The target is a glutathione-dependent formaldehyde-activating protein (GFA) from Devosiaceae: MRQTHHGSCHCGAVSFEADVDLSAESRRCNCTYCAKTRYWKSFVGVDDIRLLAGAESLADYRAPDSLWPPDHIHHHFCKTCGVQLYSRGFLEQMGGWFYALNIAVLDGVSPQDFAKVPITYENGVQDKQMEPPEVTSYL

The starting binder is a nanobody: QVQLVESGGGLVQAGGSLRLSCAASGFTISTVWMYWYRQAPGKEREWVAAISSSGDKTEYADSVKGRFTISRDNAKNTVYLQMNSLKPEDTAVYYCYVFYYGGYWGQGTQVTVSA

Predicted starting complex, target first:
């Protein structure tokens, strides 16, 4: 069921609300950015993330060698504590603009409820996001 | 390049009204939330209102709820803040804000509410 969740970075400088269905598919990817940030993502629409606080602390990063086609994804993180919060991207296959939400930063979700979230593993190293990578245990 | 330009500020007596405008250029506002913030002298900048890309969702800080109305005209690439029943406590510089491949602020417009 789609619900509004509060999310925040570790230091508390940035907070937001997100409309997300935690019973829907989530993704973990083995591309270098996602592996380095431990990015656990759900895809949501352009109106599904609303900033509450920390406009001055929110920063943007674009990976120079992203294999995400088209190369139109931007990662938003807290510049104080470094936590990856969400990303804004554009793909015609997804109906245009979208967000990828790091569901690990959602507040008030129990470990038991996190454990129920379905995970699909993406193969971003070989640009085969719809095919599972051979090794996933470190993701 | 992304720019936000606010206008419509001024001096008004308590109980009066003002309408602020935020004209955006360098991007289209049609796919993003837009925000109003304000900063009173000696205080931190604080959130005032937010509006979703289509305008079907609006949110307000408790201090302005029922008195202020945020709206947008995507065809004019412009966001508005209608401020009614103004109080001296509303005196501040008002800023438009967006996060679109980075955070962007307008230059601000001064609103002064005299007792």
């Amino acid at each position: 069921m789609r619900q509004t969740h509060h999310g925040s970075c570790h230091c508390g400088a940035v907070s937001f609300e997100a409309d997300v269905d935690l019973s829907a598919e989530s993704r973990r990817c083995n591309c270098t950015y996602c592996a380095k940030t431990r990015y656990w993502k759900s895809f949501v629409g352009v109106d599904d993330i609303r900033l509450l606080a920390g406009a001055e602390s929110l920063a943007d990063y674009r990976a120079p060698d992203s294999l995400w086609p088209p190369d139109h994804i931007h990662h938003h993180f807290c510049k104080t504590c470094g936590v990856q919060l969400y990303s804004r991207g554009f793909l015609e296959q997804m109906g245009g603009w979208f967000y990828a939400l790091n569901i690990a930063v959602l507040d008030g979700v129990s470990p038991q409820d996190f454990a129920k979230v379905p995970i699909t593993y993406e193969n971003g190293v070989q640009d085969k996001q719809m095919e599972p990578p051979e090794v996933t245990s470190y993701l | 390049q992304v720019q936000l330009v606010e206008s419509g500020g001024g001096l008004v007596q308590a109980g009066g009204s003002l309408r602020l405008s935020c004209a955006a250029s360098g991007f289209t506002i049609s796919t993003v939330w837009m925000y109003w913030y304000r900063q009173a002298p000696g205080k931190e900048r604080e959130w005032v209102a937010a509006i979703s890309s289509s305008g079907d969702k609006t949110e307000y800080a408790d201090s302005v709820k029922g008195r202020f109305t945020i709206s947008r005209d995507n065809a004019k690439n412009t966001v508005y803040l209608q401020m009614n029943s103004l109080k001296p406590e509303d005196t501040a510089v008002y800023y438009c804000y967006v996060f679109y491949y980075g955070g962007y602020w307008g230059q601000g417009t001064q609103v002064t509410v005299s007792a």

Residues are numbered sequentially along each chain, not by an antibody scheme. Every structure and binding effect described here is computed rather than measured.

The site is mostly strand, with neighboring loop and helix. The binder's CDR1 and CDR2 loops meet the target stretch from Asp47 to Leu51. CDR3 extends across target Leu58 to Asp60, His74, His76, Arg88 and Trp97, while the framework reaches the target's helical Ala55 and Glu56. Each variant is made from, and compared with, the best design so far, called the parent sequence.

For binding to the target, W33Y + Y97I is predicted to be strongly detrimental. Binder Trp33 hydrogen-bonds to the backbone of target Asp47 and Ile49 and lies against Asp47 and Arg50, while binder Tyr97 covers target Leu51 and Ala55. The variant cannot be placed reliably, perhaps because smaller side chains leave these surfaces poorly covered.

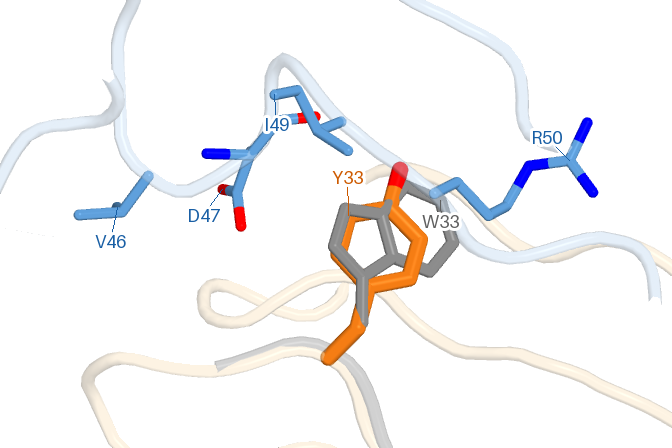
W33Y is laid onto the parent's pose, with the old side chain gray, the new one orange, and target Val46, Asp47, Ile49 and Arg50 blue. In every panel, a dashed line is a polar contact in that particular model; the description keeps to bonds found in a majority of the models.

Should W33S + S53R be adopted, the target is expected to be held far more weakly. Binder Ser53 hydrogen-bonds to target Asp47 through backbone and side chain. Arginine might seem a good partner for that acid, but it is much bulkier, and the binder also loses the Trp33 ring. No dependable pose emerges.

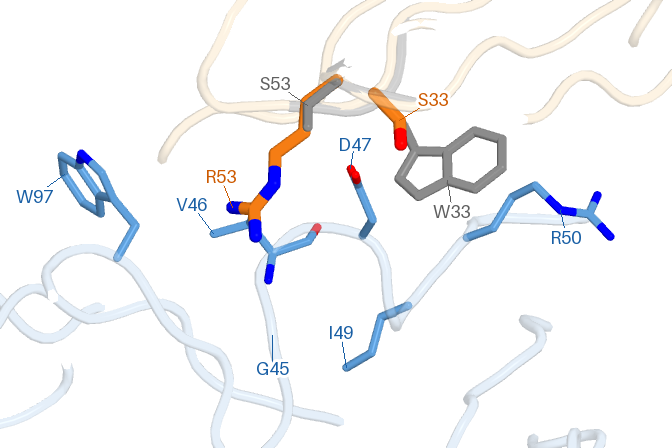
W33S + S53R is overlaid near target Asp47, Ile49, Arg50 and Trp97.

Against the parent sequence, K57R + Y100W is computed to be far better, and both edits carry forward. Binder Arg57 keeps the lysine's salt bridge to target Asp19, without its close approach to the like-charged target Arg2. Binder Trp100 rests on target Arg88, as tyrosine did, and also reaches target Trp97. Less repulsion and a broader ring could each contribute.

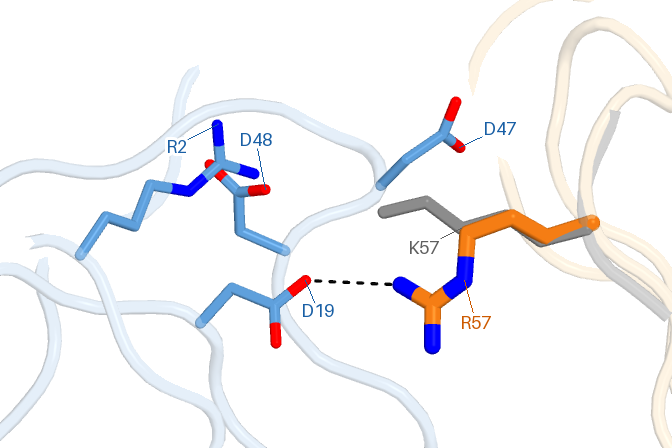
K57R is shown with target Arg2, Asp19, Asp47 and Asp48.

The predicted verdict on Y35H + S53M is much worsened binding. Binder Tyr35 touches target Leu51 and hydrogen-bonds to its backbone. Histidine may be too short to do the same, and methionine lacks the hydroxyl that binder Ser53 offers target Asp47. The variant's placement is uncertain.

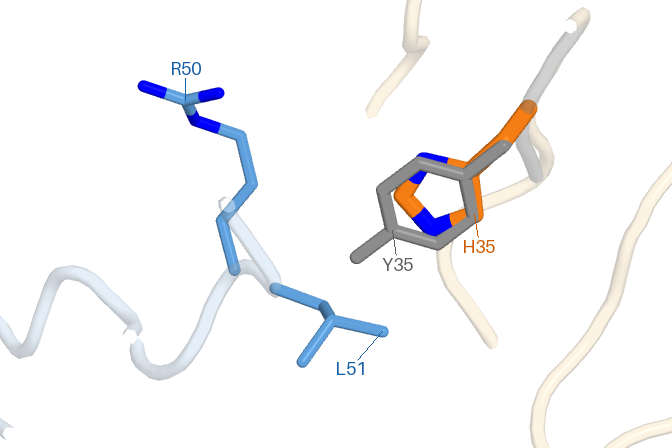
Y35H is overlaid beside target Arg50 and Leu51.

E59Y + Y101R is modelled as beneficial for binding and joins the parent sequence. Binder Tyr59 lies against target Arg50, as glutamate did, now offering an aromatic face to the cation. Binder Arg101 gives up the old tyrosine's contact with target Trp97, stays against target Asp71 and His74, and adds a salt bridge to Asp71. Either change could explain the gain.

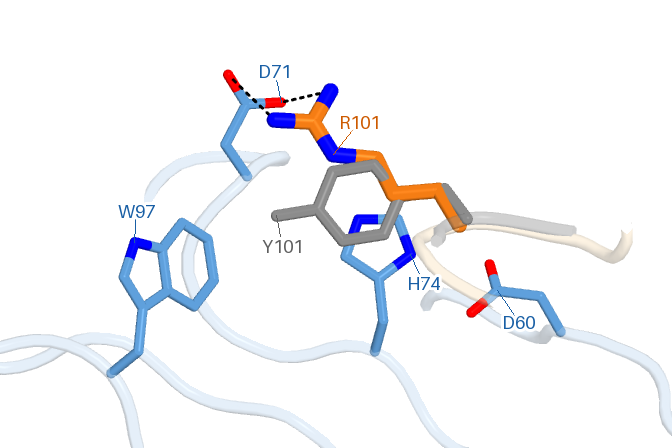
Y101R is shown with target Asp60, Asp71, His74 and Trp97.

With S53H + Y97M, the predicted hold on the target is far weaker. Histidine puts a ring where the binder's small Ser53 bonded to target Asp47, and methionine replaces the flat ring over target Leu51 and Ala55 with a flexible chain. Either could spoil the fit, but there is no trustworthy pose to inspect.

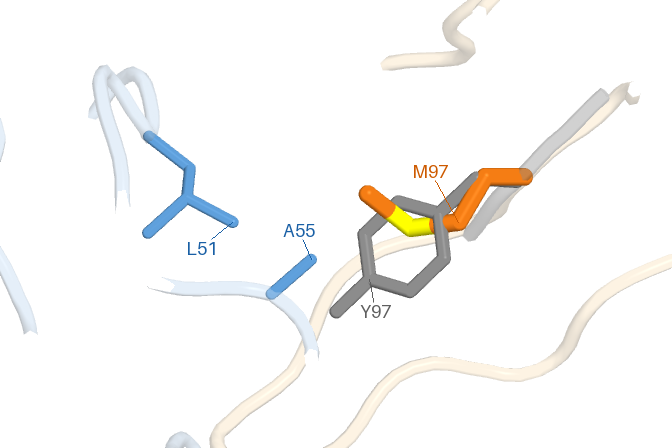
Y97M is overlaid beside target Leu51 and Ala55.

Compared with the parent sequence, Y35F + R101Y is predicted to bind far worse, with no settled pose. Phenylalanine lacks the hydroxyl for bonding to the backbone of target Leu51, and tyrosine cannot form a salt bridge with target Asp71. Earlier designs docked with Tyr101 in the binder, so suspicion falls on the missing hydroxyl, though this pair does not isolate it.

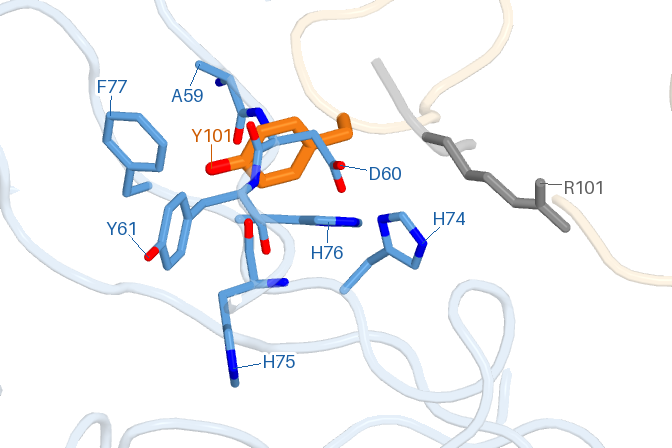
R101Y is overlaid near target Asp60, His74 and His76.

For S52R + G102Y, the computed verdict is sharply worsened binding. Binder Ser52 sits against target Asp47, and binder Gly102 only grazes target Asp60. Both small residues become large ones, so crowding is a plausible reason why no reliable complex appears. CDR3 may also need glycine's flexibility.

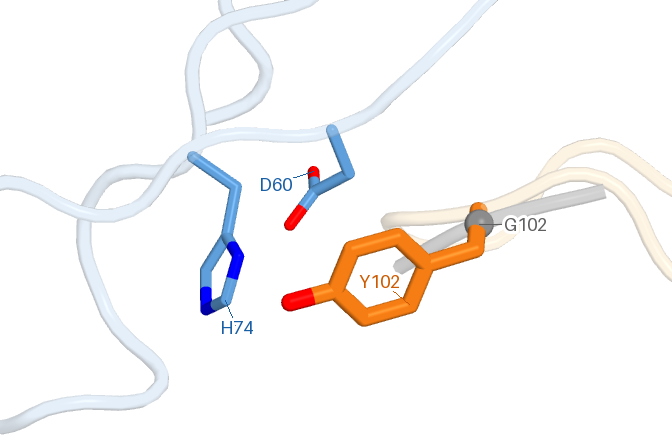
G102Y is overlaid near target Asp60 and His74.

D56S + W100Y is predicted to be highly detrimental to binding. Binder Ser56 removes a negative charge near target Asp47 but makes no lasting contact of its own. Binder Tyr100 merely brushes target Arg88, where tryptophan lay against it. Since relieving repulsion would normally help, the smaller ring is the likelier cause.

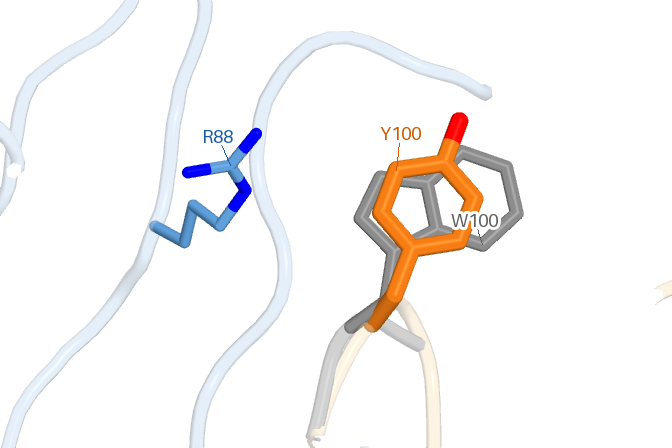
W100Y is shown with target Arg88.

Should the binder take A50W + W100K, its modelled grip becomes far weaker, and its position is unresolved. Binder Ala50 scarcely reaches target Arg50, but that need not mean there is room for tryptophan. Lysine, meanwhile, would replace the ring against target Arg88 with a like charge.

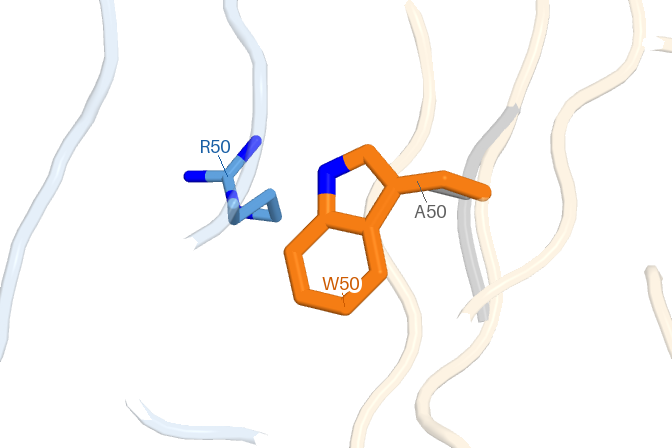
A50W is overlaid beside target Arg50.

Relative to the parent sequence, Y59E + W100Y is computed to be far worse. The binder's rings on target Arg50 and Arg88 are gone, and neither restored residue keeps a steady contact. The pose shifts, breaking binder Arg45's salt bridge to target Glu56 and binder Arg57's hydrogen bond to the backbone of target Asp47. Together, the parent's rings seem to help seat distant parts of the interface.

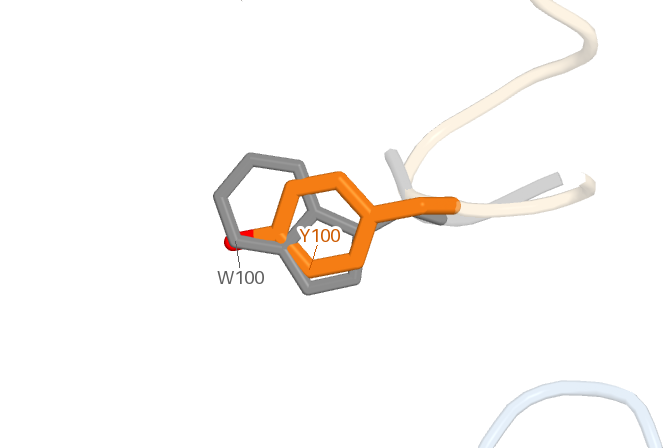
W100Y is shown with the old binder laid onto the new pose and no target residue close enough to draw.

Binding is predicted to worsen greatly with W33E + Y97L. Glutamate would bring negative charge beside target Asp47, and it cannot donate a hydrogen bond to the target backbone as tryptophan does. Leucine stays hydrophobic opposite target Leu51 and Ala55 but has no flat face. Without a credible pose, these remain inferences.

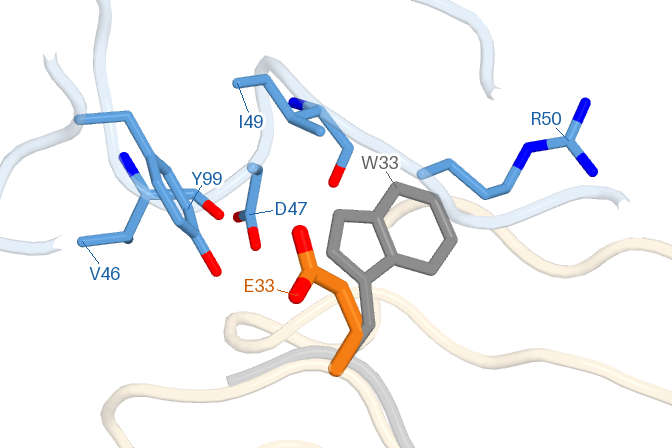
W33E is overlaid near target Val46, Asp47, Ile49 and Arg50.

For modelled binding, S52G + R57E is severely detrimental, leaving no clear docking arrangement. Binder Arg57 pairs with target Asp19 and bonds to the backbone of target Asp47, so reversing its charge probably turns attraction into repulsion. Glycine also removes the serine side chain beside that same Asp47.

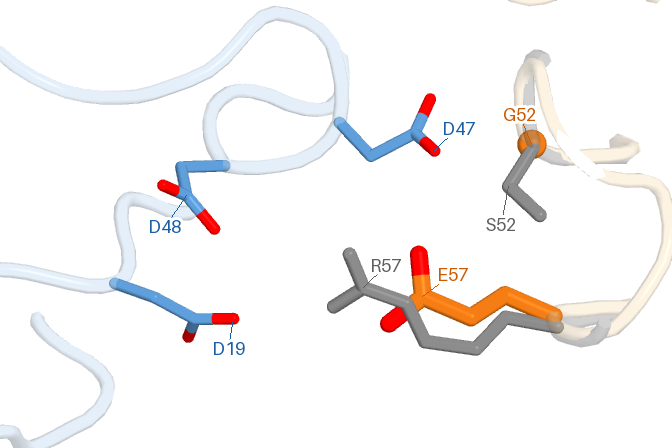
S52G + R57E is overlaid near target Asp19, Asp47 and Asp48.

If S52K + Y97L is adopted, the target is expected to be held much more loosely. Lysine could complement target Asp47 in charge, yet may not fit where binder Ser52 sits. The binder again loses its Tyr97 ring over target Leu51 and Ala55, and again cannot be placed with confidence.

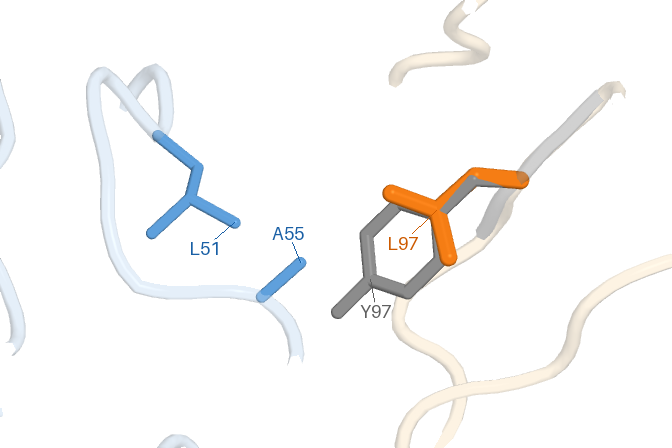
Y97L is overlaid beside target Leu51 and Ala55.

Set against the parent sequence, R57S + F99I is predicted to be far worse. Serine cannot keep the salt bridge to target Asp19. Binder Phe99 spreads across target Leu58, Ala59, Asp60 and His76, a patch that branched isoleucine probably covers less well. No firm pose is available to check this.

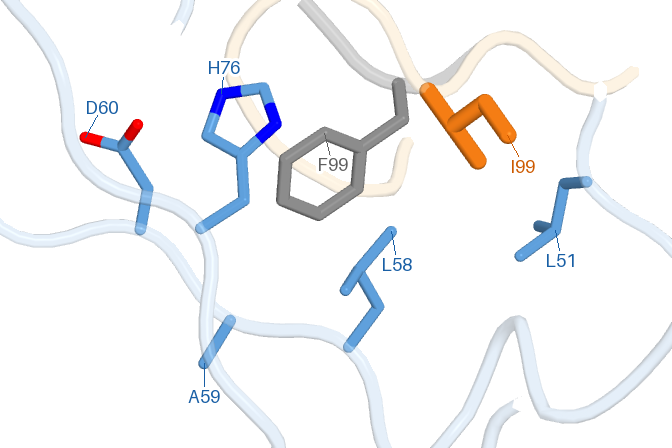
F99I is overlaid among target Leu51, Leu58, Ala59, Asp60 and His76.

The computed verdict on Y35L + S53A is greatly worsened binding, with no convincing pose. Each edit removes a binder hydroxyl, one directed at the backbone of target Leu51 and the other at target Asp47. Alanine is unlikely to crowd anything, so lost hydrogen bonding is a more natural explanation than bulk.

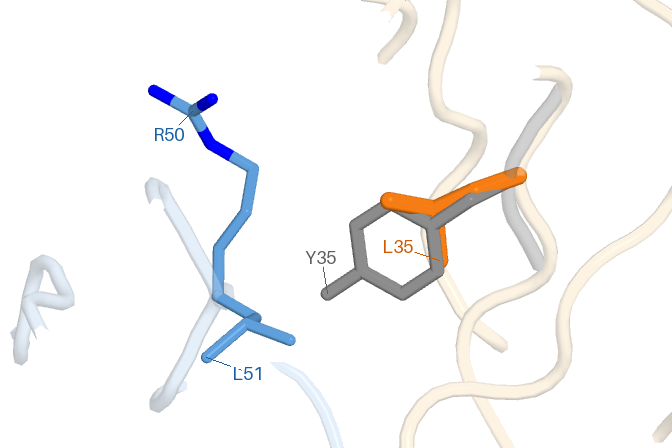
Y35L is overlaid beside target Arg50 and Leu51.

For binding, T31I + S54D is predicted to be beneficial, and both edits are kept. Binder Ile31 stays against target Trp97 but loses threonine's hydrogen bonds to target Arg88, which now bonds to the backbone of binder Phe99 and Trp100. Binder Asp54 sits near the like-charged target Asp47, which serine hardly touched, while binder Asp56 is no longer close to it. Binder Arg101 stops resting on target Asp71. The new backbone bonds may outweigh the costs, but these mixed changes do not clearly explain the gain.

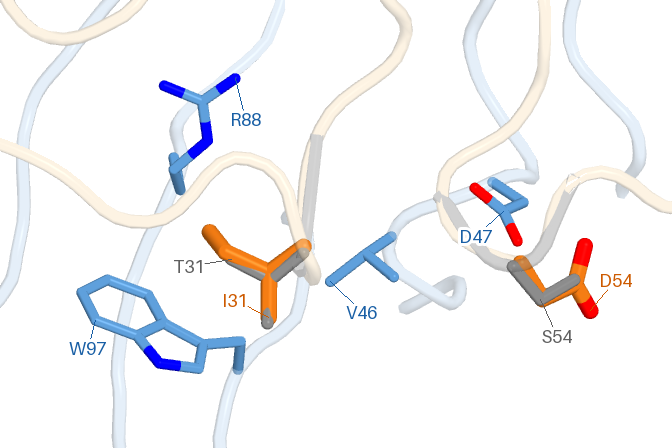
T31I + S54D is shown with target Val46, Asp47, Arg88 and Trp97.

Should W33E + W100Q be adopted, the predicted hold is far weaker, and the pose becomes uncertain. The binder loses its large rings against target Asp47 and Arg50 and against target Arg88 and Trp97. Flexible polar side chains probably cannot replace those surfaces, and glutamate may also repel target Asp47.

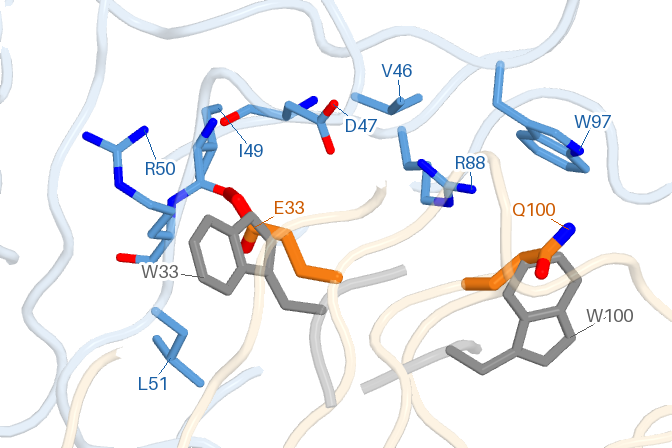
W33E + W100Q is shown with target Asp47, Ile49, Arg50, Arg88 and Trp97.

The best design overall carries T31I + S54D + K57R + E59Y + Y100W + Y101R and is predicted to bind far better than the start: QVQLVESGGGLVQAGGSLRLSCAASGFTISIVWMYWYRQAPGKEREWVAAISSDGDRTYYADSVKGRFTISRDNAKNTVYLQMNSLKPEDTAVYYCYVFWRGGYWGQGTQVTVSA

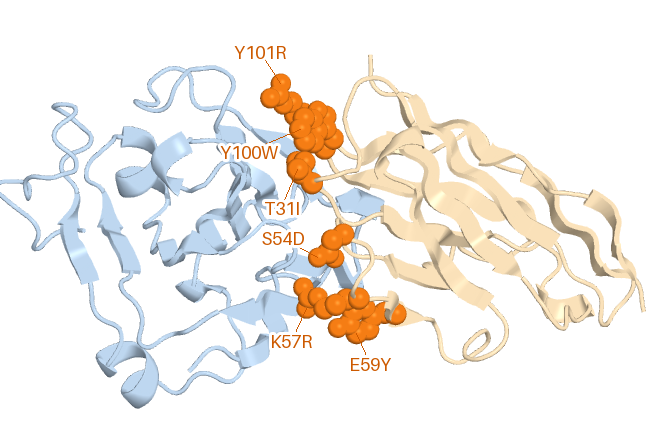
The whole final complex shows the target in pale blue, the binder in pale orange, and side chains that differ from the start as orange spheres.

Because the edits came in pairs, each position's preference is an inference. The predictions favor a broad aromatic face on the binder: Trp33 and Tyr59 against target Arg50, Trp100 against target Arg88 and Trp97, Tyr97 over target Leu51 and Ala55, and Phe99 across target Leu58 to Asp60 and His76. They also favor keeping the hydrogen bonds from binder Trp33 and Tyr35 to the target backbone, and the binder's small Ser52 and Ser53 beside target Asp47.

Around that core, the favored binder has Arg57 paired with target Asp19, Arg101 at target His74, and hydrophobic Ile31 on target Trp97, with Asp54 at least tolerated in CDR2. Its unedited framework Arg45 and Trp105 meet target Glu56. The predictions argue against shrinking the core aromatics, removing the bonding hydroxyls, adding bulk at binder positions 50, 52, 53 or 102, and placing an acid at binder position 33 or 57.